# Side-chain edits in a minibinder against a universal stress protein

The target is a universal stress protein from Hyphomicrobiales.

Target sequence: MSYKSILVNLDIDGPTEPVVKAASELAQRSGARLIGFCAADAYLPVTGPEGVALAAEVMQQMREDDERRFKELRTEFERLVAGAVETGWRQAAEGPTYALVQMARTADLIVTQARRGATTGDRARAADPGSVVLQAGRPLLVV

Starting binder: HDDDDLDRPVTVPYTRRTADGRELPAQITFAYGRVYEGVHDPATGAASARRLGDQRVPVPADATVVVDDRNERTVLDADGRVLAVF

The two are predicted to dock like this:
């Protein structure tokens, strides 16, 4: 197995350590660089004209919280890999399935966590592994 | 109306009182495991938001908010059961 680059997808609200450790071990065995990736979108339905200004402010706060979460995830990713392989980091304030499909074109293998105990089913916060497999044209490992 | 989707955002309107006794439109939003407050001041047109904490239980779309004299917000389901306090 001779992967040159491995992309590990982190769901913004999901667990981090198991998927990063699995991807790091595989990157070490393969001599690959490891790219950490996280994407999330902030979306609220808006009802009524009185709610427009409040919804906009709440969505801005959600985006700021997501930016802090991206920084936390990057720090945790780098700490867990601990320099065992060459690393990179990418993030996007976008729908995670779409963003991951786009990023996957730059990688030989995608590693992602099965949805367990996190916010599930929400396309704004977690990538759908089935859709990624169908659209990216890259091998996907679900751990 | 019977949807158990925990990921669906829910917004519950209420009234927040300022220290000088003005009543401002407000809302609590439960989204993505997080809880936010939004407040609008119609006199100035200003709106702001902040995170209140984490969502620990499902919140139904027909939830209500009861506010005490210190602006502590108790979120109730339709049966009056307490879902959260902020």
């Amino acid at each position: 197995m001779s992967y040159k680059s491995i992309l590990v997808n982190l769901d913004i609200d999901g667990p981090t350590e198991p998927v990063v450790k699995a991807a790091s071990e595989l990157a070490q065995r393969s001599g690959a660089r490891l790219i950490g990736f996280c994407a999330a979108d902030a979306y609220l339905p808006v009802t009524g004209p009185e709610g427009v200004a409040l919804a906009a402010e709440v969505m801005q706060q959600m985006r700021e919280d997501d930016e802090r979460r991206f920084k936390e995830l990057r720090t945790e990713f780098e700490r867990l890999v601990a320099g065992a392989v060459e690393t990179g980091w990418r993030q996007a304030a976008e729908g995670p399935t779409y963003a991951l499909v786009q990023m996957a074109r730059t990688a030989d293998l995608i590693v992602t966590q099965a949805r367990r105990g996190a916010t599930t089913g929400d396309r704004a916060r977690a990538a759908d592994p089935g859709s990624v497999v169908l659209q990216a044209g890259r091998p996907l490992l679900v751990v | 109306h019977d949807d158990d989707d925990l990921d669906r955002p829910v917004t519950v309107p209420y009234t927040r009182r300022t220290a000088d006794g003005r009543e401002l439109p407000a809302q609590i939003t439960f989204a993505y495991g997080r809880v936010y407050e939004g407040v609008h001041d119609p006199a100035t047109g200003a709106a702001s938001a902040r995170r209140l904490g984490d969502q620990r239980v499902p919140v139904p779309a027909d939830a209500t908010v009861v506010v005490d004299d210190r602006n502590e917000r108790t979120v109730l389901d339709a049966d009056g059961r307490v879902l959260a306090v902020f």

All structures and binding effects described here are predicted by computation, not measured.

1. The variant changes the binder's alanine 26 to serine and arginine 51 to asparagine; the former grazes target Leu54, the latter Gln61 and Asp65. The predicted call is better, and this becomes the running best. Binder Asn51 hydrogen-bonds to target Asp65, a plausible gain, though the edits are not separated.

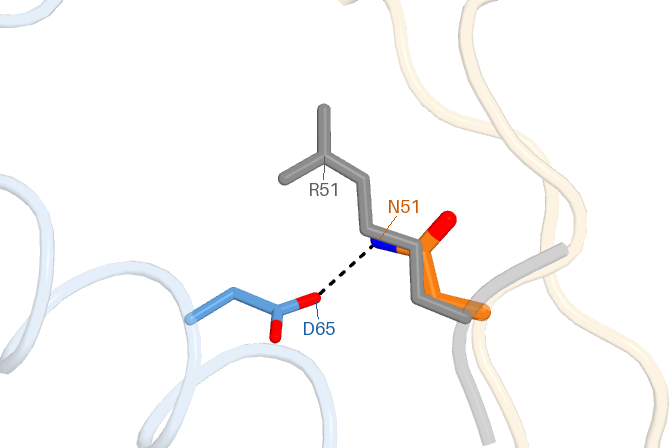
Arginine 51 to asparagine beside Asp65, with the old side chain gray, the new one orange and target residues blue. In every panel, a dashed line is a polar contact in that particular model; the text counts only contacts that most of the models share.

2. Tyrosine 32 goes to aspartate, tyrosine 36 to serine and valine 39 to aspartate. Tyrosine 32 hydrogen-bonds to the target's Tyr43 backbone and packs against Met62, Ala124 and Arg125; tyrosine 36 covers Val58, Gln61 and Met62 and hydrogen-bonds to Asp65; the valine brushes Leu54. The modelled grip is far looser than before. No reliable placement emerges, probably because two rings are lost and negative charge is added near an acidic surface.

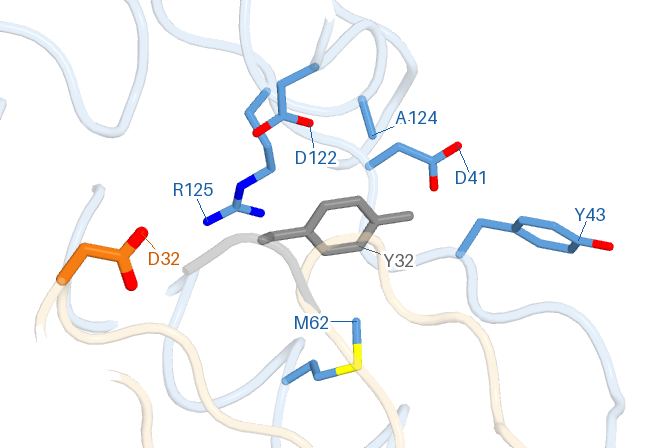
Tyrosine 32 to aspartate, overlaid on the earlier pose, near target Tyr43, Met62, Asp122 and Arg125.

3. Tyrosine 36, over the target helix bearing Val58 and Asp65, goes to lysine, and serine 48, skimming Leu54 and Glu57, to valine. The variant is predicted to be strongly affinity-reducing. Its docking is uncertain; lysine could pair with target Asp65 but presumably cannot replace the ring's broad packing.

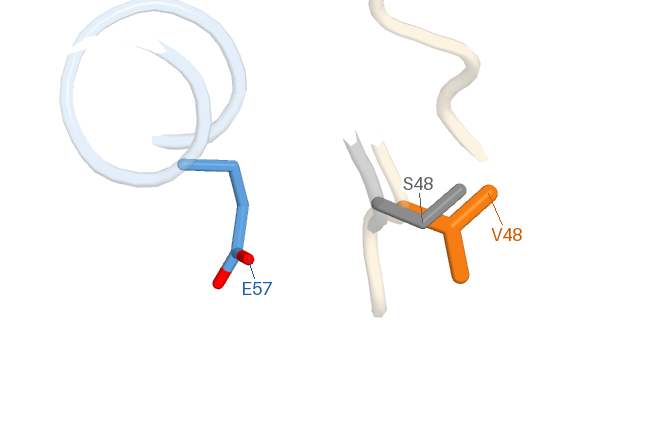
Serine 48 to valine, overlaid on the earlier pose, beside target Glu57.

4. The edits are proline 9 to methionine, proline 25 to methionine and alanine 47 to histidine. The old residues rest, respectively, on the target's Leu44–Pro45, Glu50 and Glu57. Their computed effect is to weaken binding. Binder Met9 and Tyr32 gain target Tyr43 and binder His47 gains Ala53, while position 25 loosens from Glu50. The added contacts may not repay the loss of two rigid prolines.

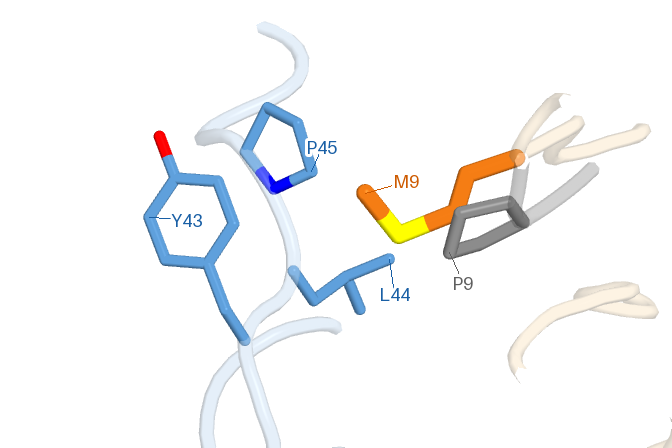
Proline 9 to methionine beside target Tyr43, Leu44 and Pro45.

5. Tyrosine 36, spanning target Val58 to Asp65, goes to valine, and alanine 47, against Glu57, to tyrosine. With these edits, the binder is predicted to bind far worse. No dependable complex forms. Valine lacks the ring's reach and hydroxyl, and the new tyrosine may crowd the target helix.

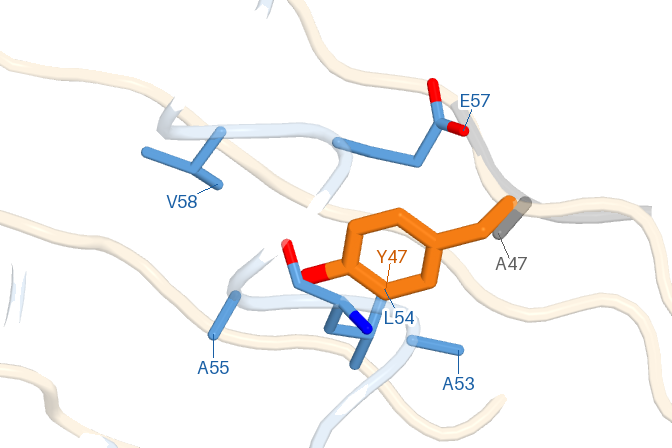
Alanine 47 to tyrosine, overlaid on the earlier pose, near target Ala53, Leu54 and Glu57.

6. Proline 13 goes to valine, arginine 34 to serine and alanine 49 to tyrosine. The proline has no lasting contact, the arginine forms a salt bridge with target Asp66 near the like-charged Arg125, and the alanine meets Glu57 and Val58. These edits are expected to weaken binding greatly. The pose becomes uncertain, perhaps through the lost bridge or bulk at position 49.

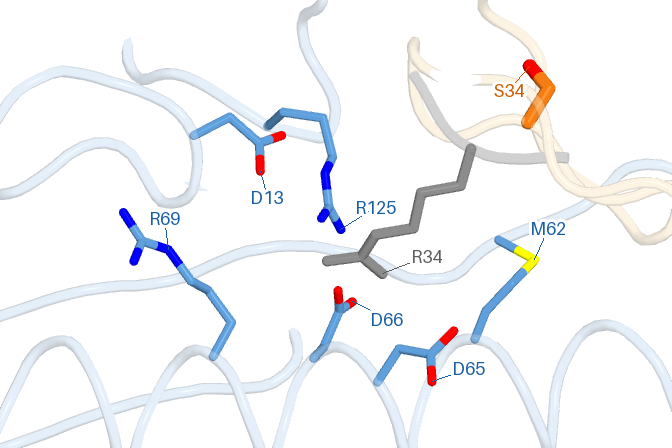
Arginine 34 to serine, overlaid on the earlier pose, near target Asp65, Asp66 and Arg125.

7. In the binder's loops, aspartate 7 goes to valine and tyrosine 32 to methionine. They hydrogen-bond to the target backbone at Asp122 and Tyr43, respectively. The predicted call is worse. Binder Val7 still touches target Asp122, and binder Met32 packs widely, adding Ala42, but both hydrogen bonds vanish, suggesting that packing alone is insufficient here.

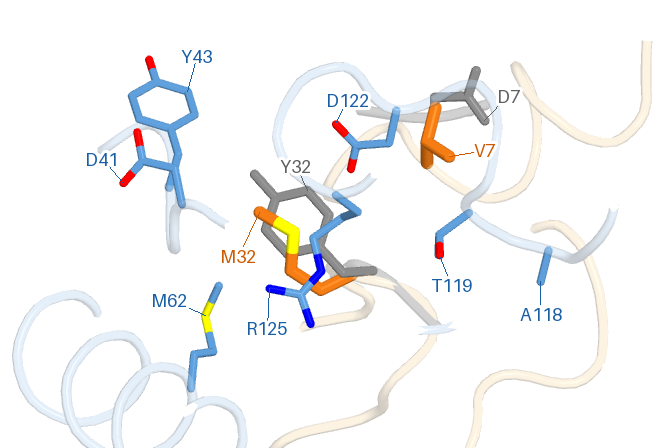
Tyrosine 32 to methionine and aspartate 7 to valine, near target Tyr43, Met62, Asp122 and Arg125.

8. Threonine 11, without stable contacts, goes to valine; glutamine 27, on target Leu54, to phenylalanine; and alanine 49, on Glu57 and Val58, to glycine. The computed grip is looser than before. The valine reaches target Val46 and the phenylalanine adds Val58, but the glycine hardly meets the helix. Binder Thr29 also loses target Val58, and binder Tyr32 its backbone hydrogen bond, losses that probably outweigh the gains.

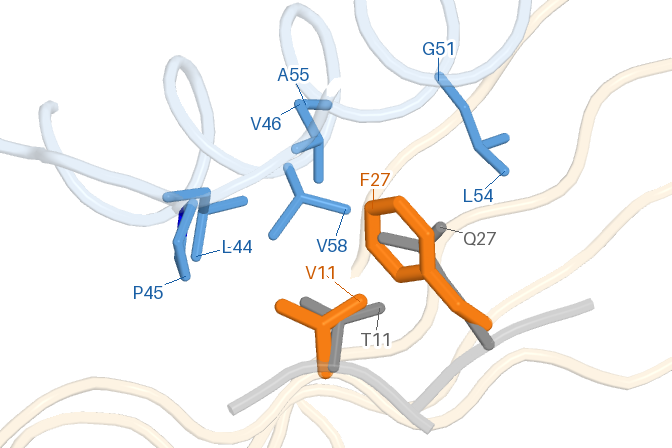
Glutamine 27 to phenylalanine and threonine 11 to valine, near target Val46, Leu54 and Val58.

9. Aspartate 5, grazing target Gly121, goes to tryptophan, as does tyrosine 32, between target Tyr43, Met62 and Arg125. The variant is predicted to be affinity-enhancing and becomes the running best. Binder Trp32 packs against target Ala42, Tyr43, Met62, Asp122 and Arg125, its hydrogen bond now going to Asp122, and binder Pro9 gains Tyr43. Binder Trp5 makes no persistent contact, so a larger ring that still donates a hydrogen bond at 32 is the likelier cause.

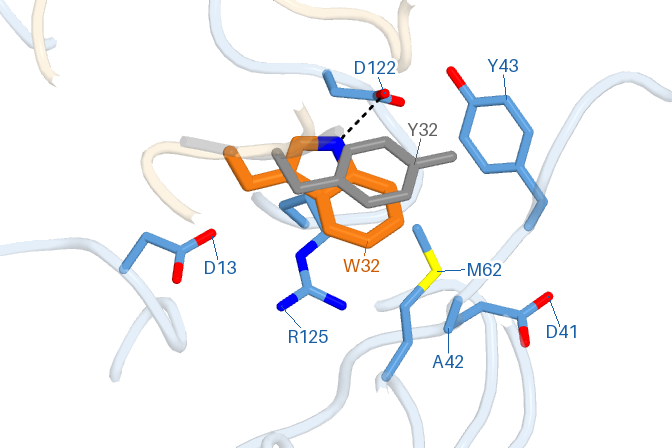
Tyrosine 32 to tryptophan among target Ala42, Tyr43, Met62, Asp122 and Arg125.

10. Arginine 8, brushing target Tyr43 and Asp122, goes to phenylalanine, and glutamine 27, on Leu54, to valine. The modelled effect is to weaken binding sharply. The phenylalanine finds no partner, the valine keeps target Leu54, and binder Pro9 trades Tyr43 for Leu44. These modest changes do not explain so large a fall.

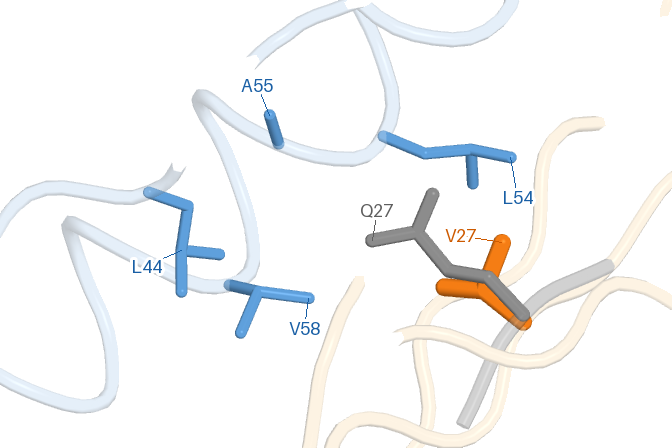
Glutamine 27 to valine near target Leu44, Leu54 and Val58.

11. Proline 9, on target Tyr43 and Pro45, goes to valine, and tryptophan 32, bonded to Asp122, returns to tyrosine. So edited, the binder is predicted to bind worse. The valine sits on target Leu44 and Pro45. The tyrosine regains its bond to the Tyr43 backbone but loses Ala42 and Asp122, consistent with tryptophan filling this site better.

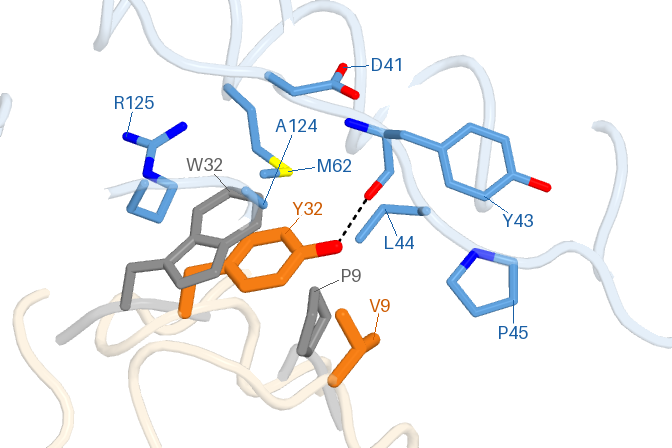
Tryptophan 32 to tyrosine and proline 9 to valine, near target Tyr43, Leu44, Pro45 and Met62.

12. Arginine 8, skimming target Tyr43 and Asp122, goes to tryptophan, and proline 9, on Tyr43 and Pro45, to lysine. The pair is expected to weaken binding. The lysine forms a salt bridge with target Asp122, but the new tryptophan holds nothing, and binder positions 9 and 32 both lose Tyr43. An exposed charge pair seems poor compensation for that packing.

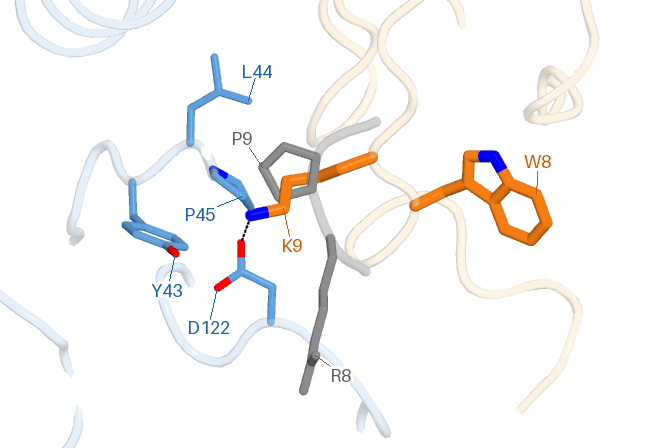
Proline 9 to lysine and arginine 8 to tryptophan, near target Tyr43, Pro45 and Asp122.

13. Proline 9, against target Tyr43 and Pro45, goes to leucine, and alanine 47, just reaching Ala53 and Glu57, to valine. The computed call is worse. The leucine keeps both partners, and the valine packs on target Ala53, Leu54 and Glu57. The contacts offer little explanation; proline's restraint of the loop may matter.

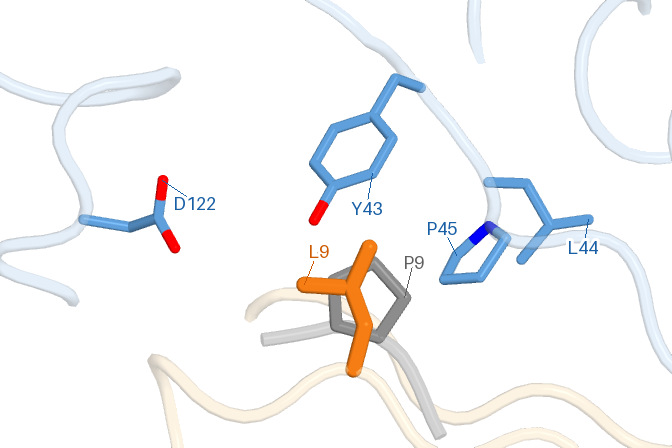
Proline 9 to leucine near target Tyr43, Pro45 and Asp122.

14. Glycine 38, grazing target Leu54 and Val58, goes to proline, and alanine 49, on Glu57 and Val58, to methionine. The predicted grip is much looser, and no trustworthy pose results. Proline may disrupt the binder's strand, while methionine may not fit against the target helix.

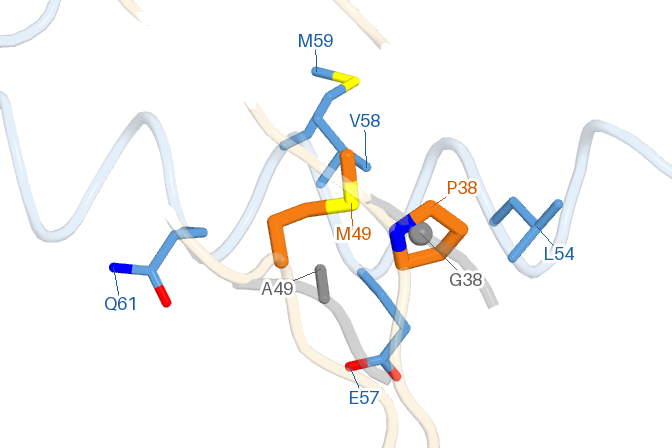
Alanine 49 to methionine and glycine 38 to proline, overlaid on the earlier pose, near target Leu54, Glu57 and Val58.

15. Tyrosine 36, covering target Val58, Gln61 and Met62 and bonded to Asp65, goes to leucine; alanine 47, lightly touching Ala53 and Glu57, goes to glycine. The variant is computed to be strongly affinity-reducing. Placement is again uncertain, as with every replacement of this tyrosine, suggesting a need for its ring and hydroxyl, although it is never edited alone.

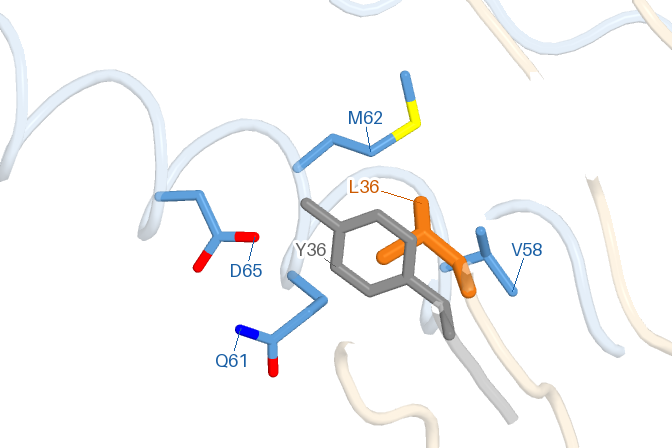
Tyrosine 36 to leucine beside target Val58, Gln61, Met62 and Asp65.

16. Alanine 31, brushing target Met62, goes to leucine, and asparagine 51, hydrogen-bonded to Asp65, to methionine. The predicted effect is to weaken binding greatly. The leucine packs on target Met62, but the methionine cannot keep the hydrogen bond, and binder Pro9 loses Tyr43. Target Asp65 plausibly prefers a polar partner.

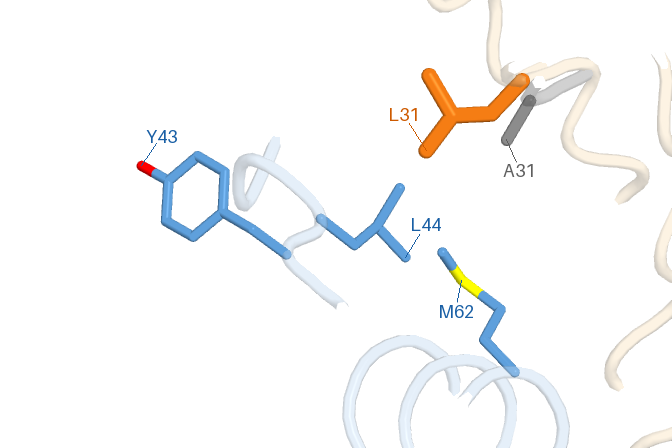
Alanine 31 to leucine near target Tyr43, Leu44 and Met62.

17. Tryptophan 32, set among target Tyr43, Met62 and Asp122, and arginine 34, bridged to Asp66, both go to glycine. With these edits, the binder is expected to bind far worse. It shifts, the glycines merely graze target Gln60 and Arg63, and binder Pro9 leaves Tyr43 and Pro45. The removed side chains probably anchor the pose.

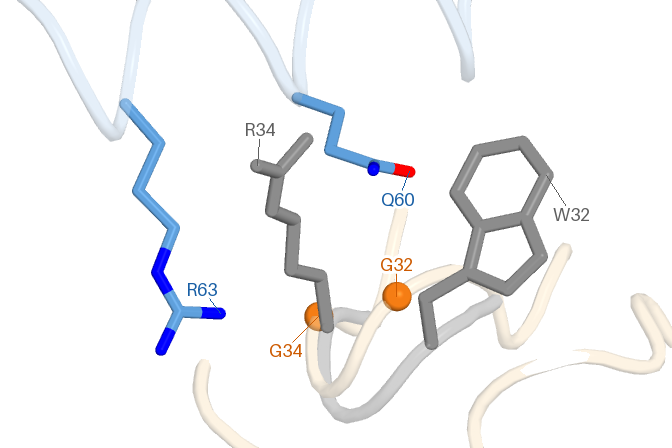
Tryptophan 32 and arginine 34 to glycine, with the old binder overlaid on the new pose, near target Gln60 and Arg63.

18. Alanine 49, on target Glu57 and Val58, and arginine 73, with no regular contact, both go to valine. This is expected to weaken binding. Binder Val49 adds target Gln61, while position 73 stays unengaged. Alanine may be the best size at 49, though the distant edit could contribute.

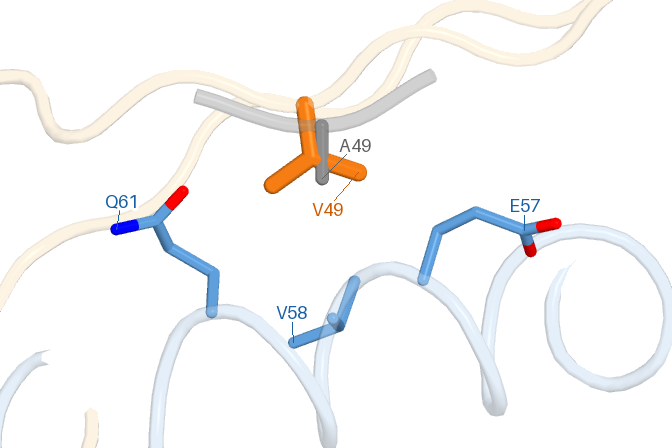
Alanine 49 to valine beside target Glu57, Val58 and Gln61.

19. Glutamine 27, on target Leu54, goes to isoleucine; asparagine 51, bonded to Asp65, to arginine; and glutamate 72, without lasting contacts, to arginine. The predicted call is better, and the edits are kept. The isoleucine covers target Leu54 and Val58, binder Arg51 forms a salt bridge with Asp65, and binder Arg72 stays unengaged. Binder Asp7 gains target Thr120 while Pro9 loses Pro45. Hydrophobic fit and charge pairing may both help, but neither is isolated.

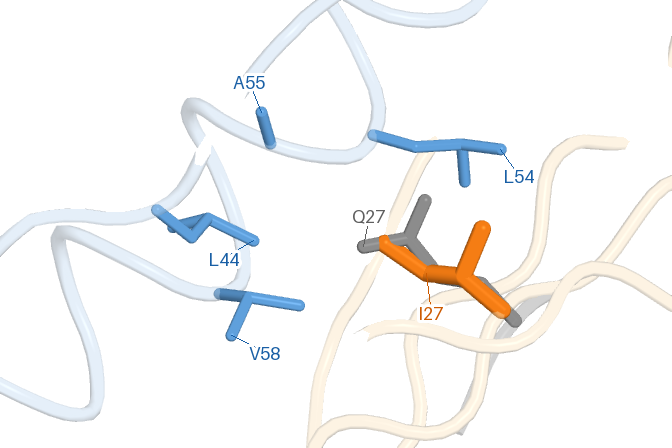
Glutamine 27 to isoleucine near target Leu44, Leu54 and Val58.

Variant 19 is the overall best, with a confidently modelled interface and far better predicted binding than the start. It carries Trp5, Ser26, Ile27, Trp32 and Arg72, with position 51 back at its original arginine.

Final binder: HDDDWLDRPVTVPYTRRTADGRELPSIITFAWGRVYEGVHDPATGAASARRLGDQRVPVPADATVVVDDRNRRTVLDADGRVLAVF

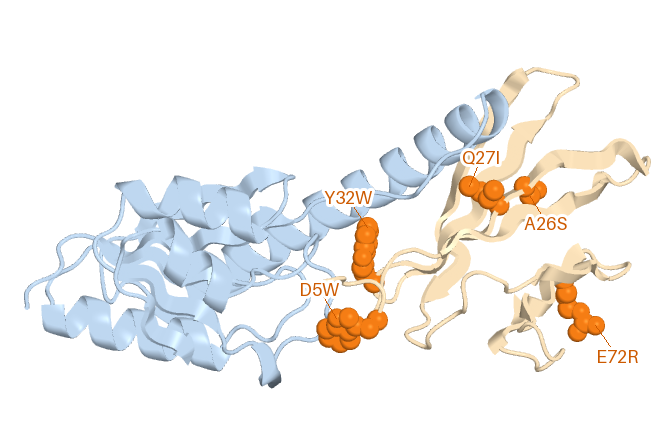
The final complex, with the target pale blue, the binder pale orange and side chains differing from the start as orange spheres.

The predictions favor two aromatic hydrogen-bond donors on the binder: Trp32 among the target's Tyr43, Met62 and Asp122, and Tyr36 along its helix from Val58 to Asp65. Beside them, they favor arginine at 34 for target Asp66 and a polar partner at 51, arginine or asparagine, for Asp65. Isoleucine at 27 suits target Leu54 and Val58, though variants with valine or phenylalanine there fare worse. Proline is favored at 9, against target Tyr43, and alanine at 47 and 49, close to the helix.

The predictions disfavor shrinking the aromatic anchors, removing partners of the target's acidic residues, placing proline at 38, and adding bulk at 8, 47 or 49. Because every variant combines edits, these preferences are inferences, strongest where a position is varied repeatedly.